A nanobody against a bacterial transcriptional repressor

The starting design was a 120-residue nanobody, modelled against the N-terminal region of a bacterial transcriptional repressor. Structures and binding changes were all computed, with nothing measured in the lab.

Target: MENIEEKLVNLGYKLTKPRVKVLRFLRKTSSTPYSAQDIFKKIQGVDLASVYRVLALFNDLEIANEEFFGKEKKYCLATNPHHHVVCRRCGKTKMVECDHDYGNKFQNFSDIRHQLILTGICNKCK

Starting nanobody: QVQLQESGGGLVQAGGSLRLSCAASGSTFSIFTMGWYRQAPGKEREQVAGIFDDDKTFYADSVKGRFTISRDNDTVYLQMNSLKPEDTAVYYCAADLDDGGDSRSDADYWGQGTQVTVSS

Predicted structure:
């Protein structure tokens, strides 16, 4: 597994306390998306503004995936390209592998990314 | 309050070795990370190596394989082997606390620095 801490250092980013604490949380919960506020509530010693700034940095560096769940942004560790399916009744969330590639489809845009939230009804809620 | 005292710097020939020490004293019970930064004249301070409270370590690519960080209680060591003239810098010990609420991007505590000079 790639050492993300050393990746950050080699890119010139200091391993600050907010960056390390957010990274360790995301690594521990790798497939489950959390909002910045949820992350703030579950870690100690880091203010909410710092959590937002770290998550923005990690999304820019493709360390974390940002997804919209309604009005709310949620984040998870960026392992393989993936999206999520959410049960409309209970909120159960499951990872779905991504098989889309739009990287060369638009001449006047670079760094193209997409977001996909699938919704359905889980077996428990049928 | 945490106080950090570096030692072990000096002048050495290229290819030589030095071992830096950093002793932490004071309220050390909540130190989350200890490590080393360096600053060469005219350059920005850069992180060199660090060790977390669970003994996991990290290194900058420029020193990986040549430098080894280790810890014994509240003292952190940096073994520097195969030194090159570009390793010449002031080396600073640094520490972060687990319970620090400061949103600063740098460490919570710094030592005074120790000069390392590598002659060709």
């Amino acid at each position: 597994m790639e050492n993300i801490e050393e990746k950050l250092v080699n890119l010139g980013y200091k391993l600050t306390k907010p960056r390390v604490k957010v990274l360790r949380f995301l690594r521990k919960t790798s497939s489950t998306p959390y909002s910045a506020q949820d992350i703030f509530k579950k870690i100690q010693g880091v203010d909410l503004a710092s959590v937002y700034r770290v998550l923005a940095l990690f999304n820019d560096l493709e360390i974390a995936n940002e997804e919209f769940f309604g009005k709310e942004k949620k984040y998870c560790l960026a392992t393989n390209p993936h999206h999520h399916v959410v049960c409309r009744r209970c909120g159960k969330t499951k990872m779905v592998e991504c098989d889309h590639d739009y990287g060369n489809k638009f001449q006047n845009f670079s760094d193209i990314r997409h977001q996909l939230i699938l919704t359905g009804i889980c077996n428990k809620c049928k | 309050q945490v106080q950090l005292q570096e030692s072990g710097g000096g002048l050495v020939q290229a290819g030589g070795s030095l071992r830096l020490s950093c002793a932490a004293s004071g309220s050390t019970f909540s130190i989350f990370t200890m490590g080393w930064y360096r600053q060469a004249p005219g350059k920005e301070r850069e992180q060199v190596a660090g060790i977390f409270d669970d003994d996991k370590t990290f290194y900058a690519d420029s020193v990986k394989g040549r430098f080894t960080i280790s810890r014994d209680n509240d003292t952190v060591y940096l073994q520097m082997n195969s030194l090159k003239p570009e390793d010449t810098a002031v080396y600073y010990c640094a520490a972060d606390l687990d319970d620090g609420g400061d949103s600063r991007s740098d460490a919570d505590y710094w030592g005074q620095g120790t000069q390392v000079t590598v002659s060709s």

Residues are numbered sequentially along each chain, without an antibody numbering scheme. The nanobody sat across two helical stretches of the target and the loop between them. On the first, its F58 packed against E6, V9 and L15 of the adjoining loop, the Y59 backbone and K64 engaged E6, and D61 hydrogen-bonded to N10. On the second, its F32 and F52 covered V20 and R24, while D53 and D54 formed salt bridges with R24. In CDR3, D98, D106 and D108 paired with the target's K21, K14 and K17, respectively.

1. Our model estimated that R104V, in CDR3, left binding about where it was. Neither arginine nor valine made a steady contact with the target, so the lost charge had no evident partner to miss. Packing was only rearranged a little elsewhere, and the starting design remained the best so far.

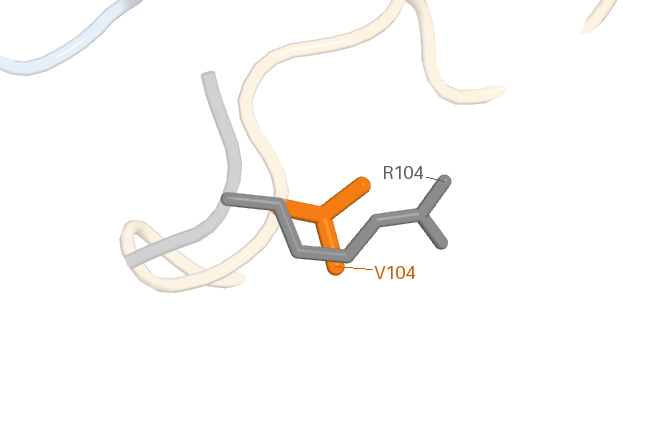
R104V, with no target residue near enough to draw; close-ups show the old side chain in gray, the new one in orange and target residues in blue. Only one of the repeated predictions is pictured each time, with dashes for its possible hydrogen bonds; the text follows the consensus of the predictions, so the two can differ.

2. What D54S, Y59F and D98S did together was reduce predicted binding. The model could not place this variant with confidence, and it was set aside. D54 and D98 had formed salt bridges with the target's R24 and K21, which serine cannot do, while Y59 had bonded to E6 through its backbone. The lost charges are a plausible cause, but the mutations cannot be separated.

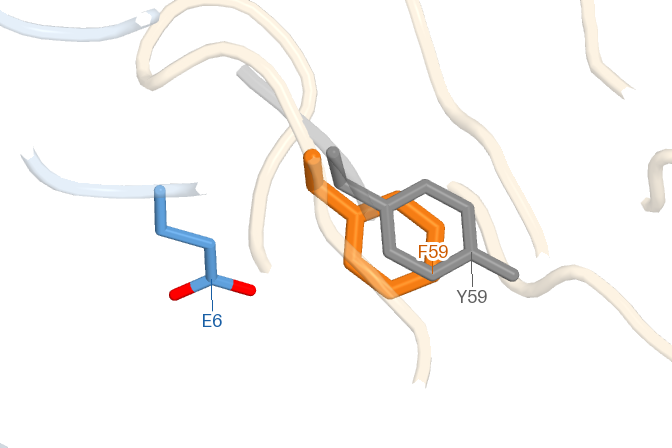
Y59F beside the target's E6.

3. In the F52E, D53I, D108N variant, predicted recognition of the target was poorer than in the starting design, again without a reliable pose. Glutamate replaced a ring that had packed on the target's E5, V20 and R24, and the other mutations removed the acidic partners of R24 and K17. Any of these could have hurt, and none was kept.

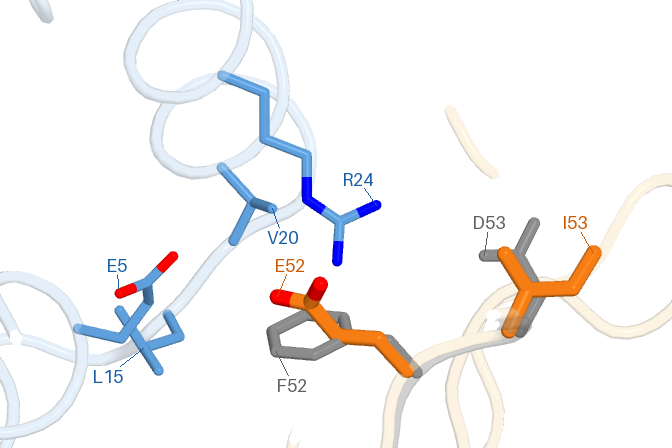
D53I and F52E, laid onto the earlier pose, with the target's E5, L15, V20 and R24.

4. Carrying F32L, L97K and G100R, the binder was essentially unchanged in predicted binding. L32 only grazed the target's V20 and R24, where phenylalanine had packed, and K97 kept the backbone hydrogen bond to K17. R100 reached the target's G45, and CDR2 gained contacts with N3 and E5. Gains and losses may have cancelled, and the starting design stayed.

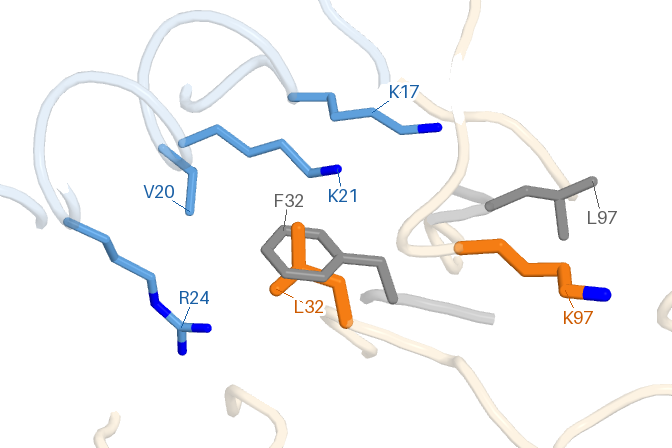
F32L and L97K near the target's K17, V20, K21 and R24.

5. The model estimated that Y59H, in CDR2, made little difference to binding. The pose shifted, leaving histidine only brushing the target's N3 and E6. The backbone hydrogen bond to E6 went, as did one from the binder's D61 to N10, so neither seemed indispensable. The mutation was not kept.

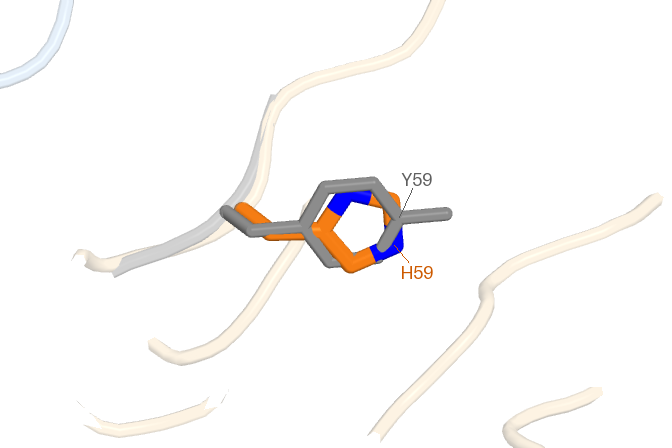
Y59H, with the old binder laid onto the new pose and no target residue near enough to draw.

6. F58Y, S103R and S105T together basically left predicted binding as it was. Y58 kept the ring's packing on the target's E6, V9 and L15 and added E5. In CDR3, R103 found no steady partner, and T105 skimmed K14 and T16 as serine had. With the interface so similar, the starting design remained the best so far.

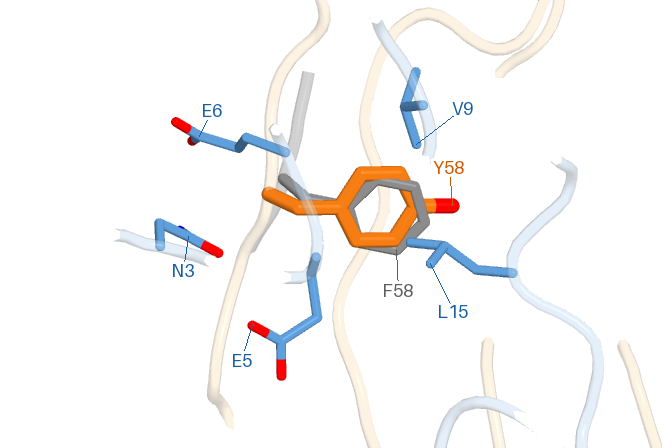
F58Y with the target's N3, E5, E6, V9 and L15.

7. In the L97T variant, predicted recognition improved over the starting design. Threonine made the same backbone hydrogen bond to the target's K17 as leucine and lysine had, and the only gain was packing of the binder's D106 against K14. A short, beta-branched side chain may have helped CDR3 settle, though the contacts do not really explain the result. This became the best design so far.

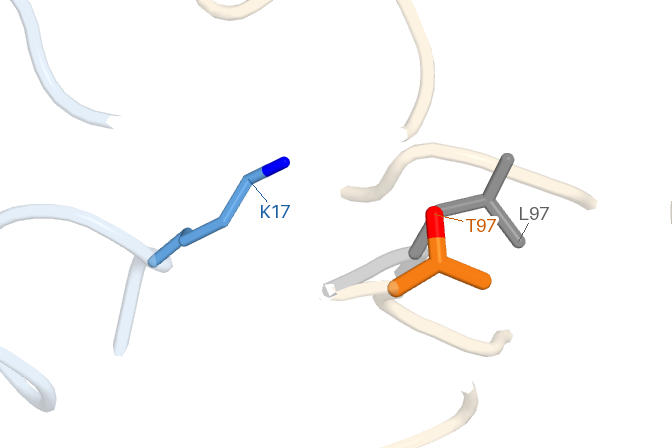
L97T beside the target's K17.

8. With F52L, S103R and R104V added, the binder improved on the L97T design in predicted binding. The pose shifted, and the smaller L52 kept its hold on the target's V20 while giving up E5 and R24. Positions 103 and 104, previously without steady contacts, now met the target's loop. R103 hydrogen-bonded to the G12 backbone, and V104 packed on V9 and G12 and made a backbone-to-backbone bond with G12.

The salt bridges moved too: the binder's D96 took over the target's K14 from D106, and D108 let go of K17. R104V and S103R had each appeared earlier without benefit, so their new contacts seemed to depend on this combination and pose. No single mutation can take the credit, and all three were carried forward.

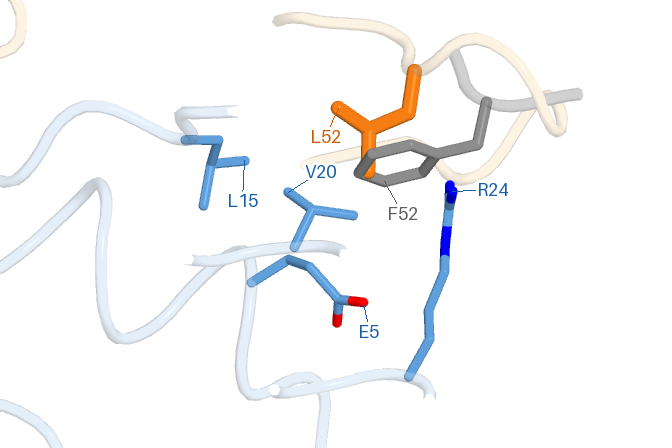
F52L with the target's E5, L15, V20 and R24.

9. Our model estimated that D98G strengthened binding. By now D98 was no longer paired with the target's K21 and only grazed K17, so there was little to lose. Glycine made a backbone-to-backbone hydrogen bond with K17, the neighboring D99 gained a salt bridge to it, and R103 reached the target's L11 backbone. Contacts from D61 to N10 and from D99 to P18 were lost. Glycine's flexibility and lack of bulk probably let the loop lie closer, and this became the best design so far.

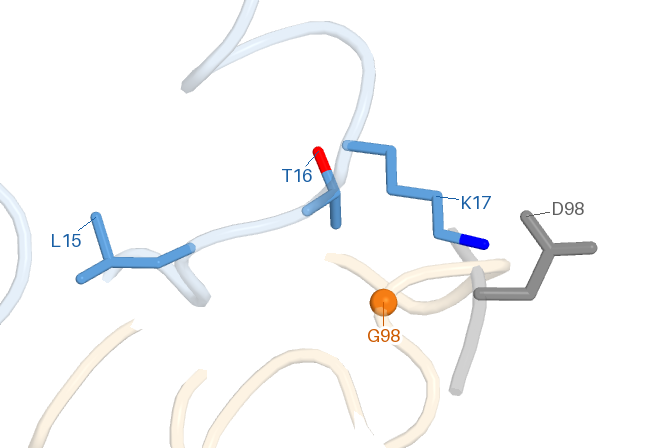
D98G with the target's L15, T16 and K17.

10. What D99E did, basically, was leave predicted binding at the level of the D98G design. The longer glutamate kept the salt bridge with the target's K17 and added some packing against it. Either acid could evidently reach this flexible lysine, and aspartate was retained.

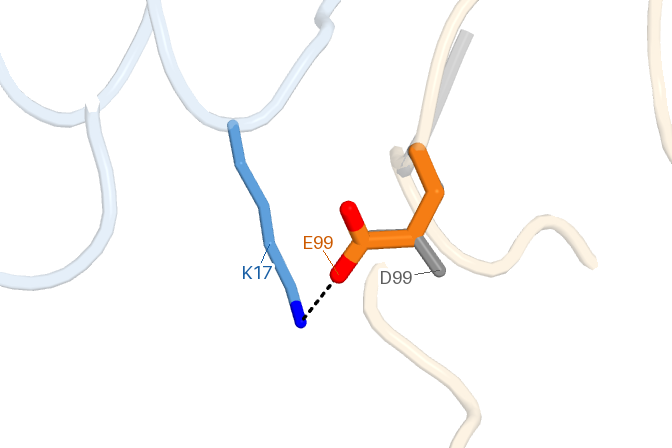
D99E beside the target's K17.

11. In the D99N variant, predicted recognition about equalled that of the best design so far. The neutral amide lost the salt bridge and scarcely reached the target's K17, while the binder's D106 gained packing on K14. That salt bridge may have been worth little, as exposed ones often are, or the new packing may have compensated. D99 stayed.

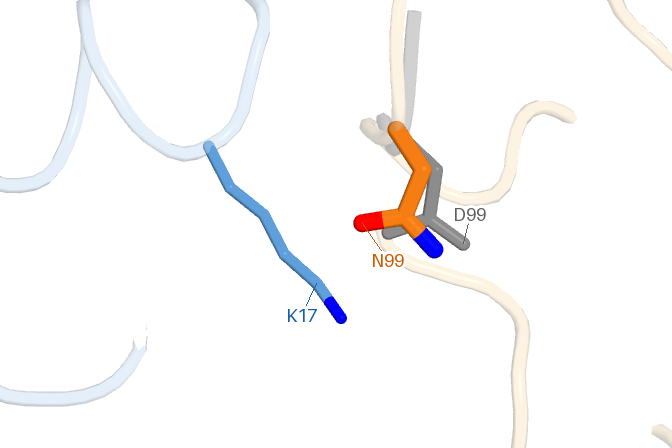
D99N beside the target's K17.

12. Carrying K56F, in CDR2, the binder was impaired in predicted binding relative to the best design so far. Lysine had packed against the target's E5 and formed a salt bridge with it, despite lying near the like-charged R27. Phenylalanine packed on N3 and E5 but could not pair with the acid. The binder also lost the D53 salt bridge and D54 packing with R24, and the L52 contact with L15. The ring seemed to have unsettled CDR2 more widely, and it was rejected.

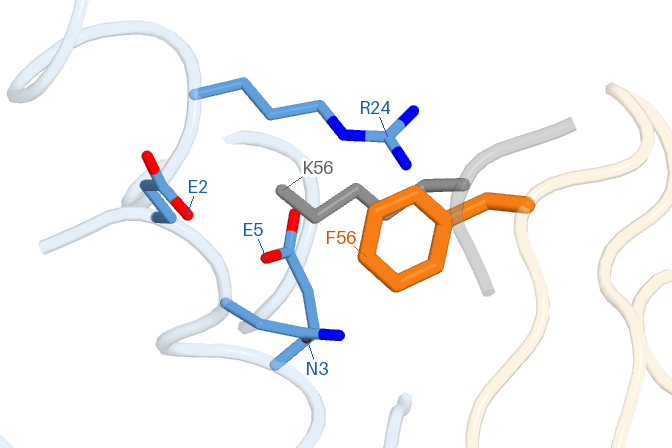
K56F with the target's E2, N3, E5 and R24.

13. The model estimated that F32N, in CDR1, diminished binding. Phenylalanine had packed on the target's K17 and V20, whereas asparagine hydrogen-bonded to the L15 backbone instead. The binder's L52 also came off V20. A polar contact was apparently a poor exchange for covering this nonpolar patch, so F32 stayed.

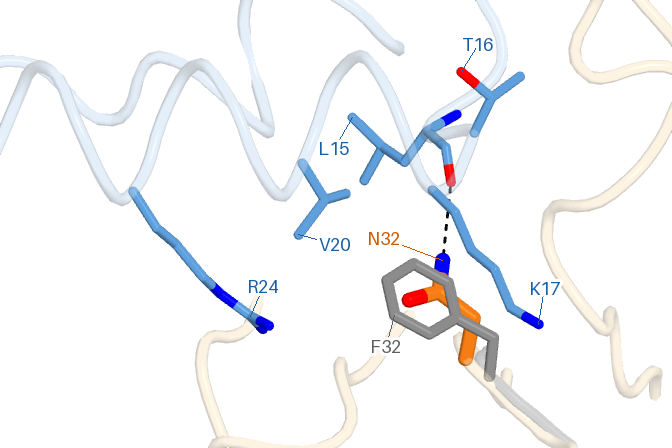
F32N with the target's L15, T16, K17, V20 and R24.

14. F32L, on its own, left predicted binding much as it was in the best design so far. Leucine preserved the packing on the target's K17 and V20. The binder's L52 again lost V20, so that loss alone was unlikely to explain the asparagine result. Position 32 seemed to need nonpolar bulk more than an aromatic ring, but leucine offered no gain and was not adopted.

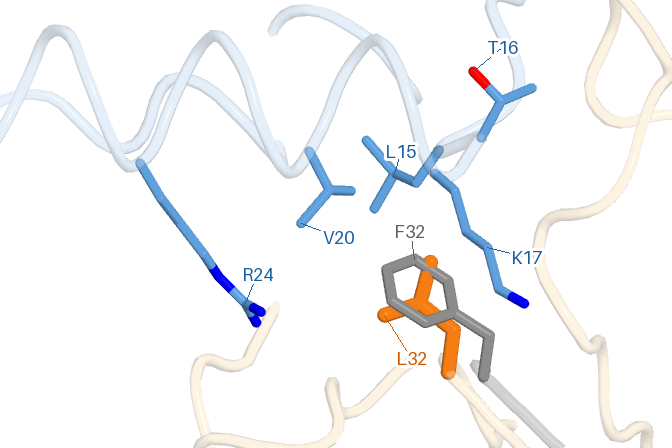
F32L with the target's L15, T16, K17, V20 and R24.

15. In the F32M, T57S, G100S variant, predicted recognition was on a par with the best design so far. Methionine packed on the target's T16, K17 and V20, consistent with a nonpolar preference, and the serines preserved the backbone bonds from position 57 to N3 and from position 100 to K14. L52 again left V20, and K56 lost its salt bridge to the target's E5, which suggests that K56F had cost more than just that pairing. None of the mutations was kept.

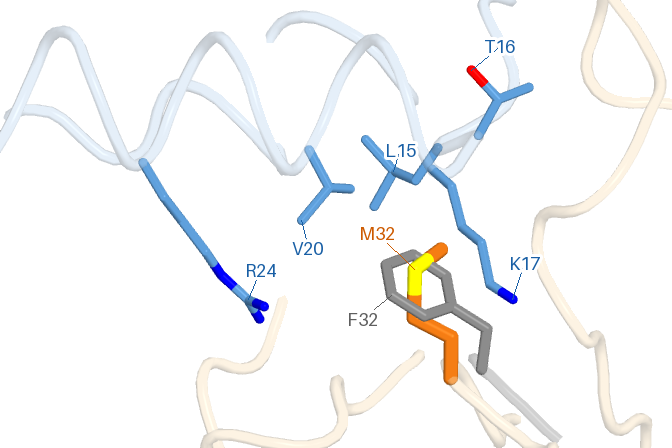
F32M with the target's L15, T16, K17, V20 and R24.

16. Carrying F58Y alone, the binder was about unchanged in predicted binding. Tyrosine covered the target's E6, V9 and L15 just as phenylalanine did, so the hydroxyl appeared to be tolerated without adding anything. The binder's R103 lost its bonds to the L11 and G12 backbone at no clear cost, and F58 was retained.

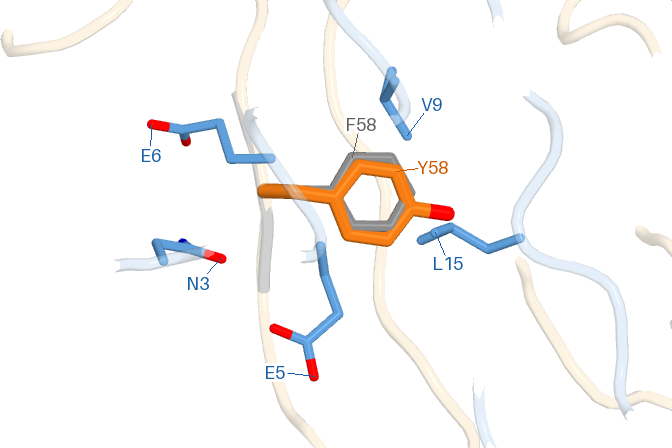
F58Y with the target's N3, E5, E6, V9 and L15.

17. Our model estimated that L52E, D99Y and G101M together weakened binding greatly, and it found no trustworthy pose. L52 had packed on the target's L15 and V20, an unfavorable place for a charge. Tyrosine removed the salt bridge to K17, and methionine added bulk where glycine had lain lightly against K14, T16 and R19. Both variants with glutamate at 52 fared poorly, which makes it a suspect, but it was never tested alone. The variant was discarded.

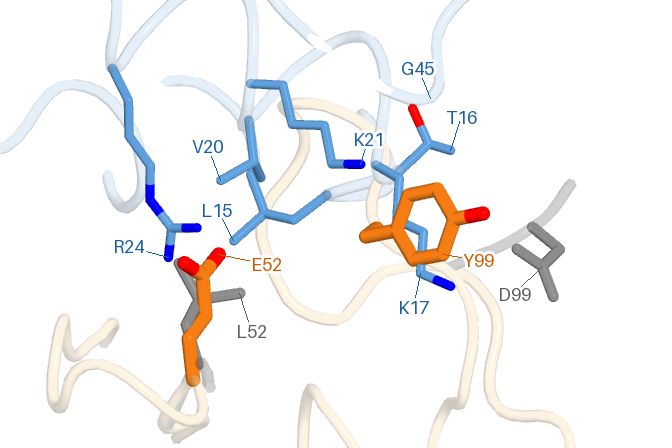
D99Y and L52E, laid onto the earlier pose, with target residues including L15, K17, V20 and R24.

The best design overall was variant 9, carrying F52L, L97T, D98G, S103R and R104V. Its interface was modelled with confidence, and its predicted binding was far better than that of the starting design.

Final nanobody: QVQLQESGGGLVQAGGSLRLSCAASGSTFSIFTMGWYRQAPGKEREQVAGILDDDKTFYADSVKGRFTISRDNDTVYLQMNSLKPEDTAVYYCAADTGDGGDRVSDADYWGQGTQVTVSS

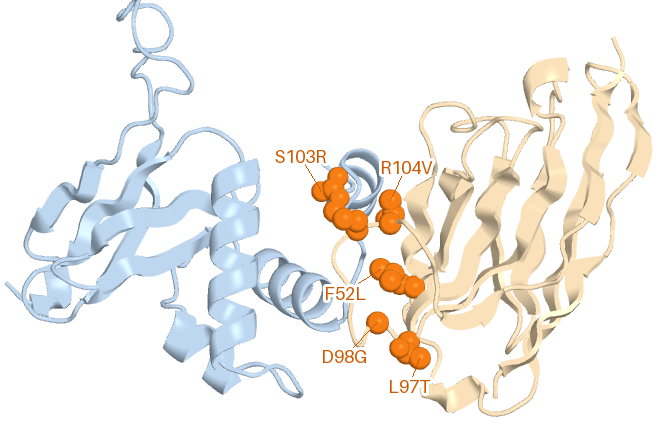
The whole final complex, with the target in pale blue, the binder in pale orange and the side chains that differ from the start as orange spheres.

For this target, the predictions favor nonpolar cover of two patches. Binder position 32 suited phenylalanine, leucine or methionine against K17 and V20, with leucine at 52 beside it on L15 and V20. Position 58 suited either phenylalanine or tyrosine over E6, V9 and L15. Around these patches, the favored design matched the target's charges, with D53 and D54 on R24, K56 on E5, K64 on E6, D96 on K14 and D102 on R19. Most of these pairs were not tested singly, and the charge at 99 appeared dispensable.

The predictions also favor a CDR3 lying close along the target's backbone from G12 to K17, with threonine at 97, glycine at 98, and R103 and V104 in combination with L52. They argue against a small polar side chain at 32 and an aromatic ring in place of K56. Less firmly, because the mutations came in groups, they argue against an acid at 52 and against removing several of the binder's acidic contacts at once.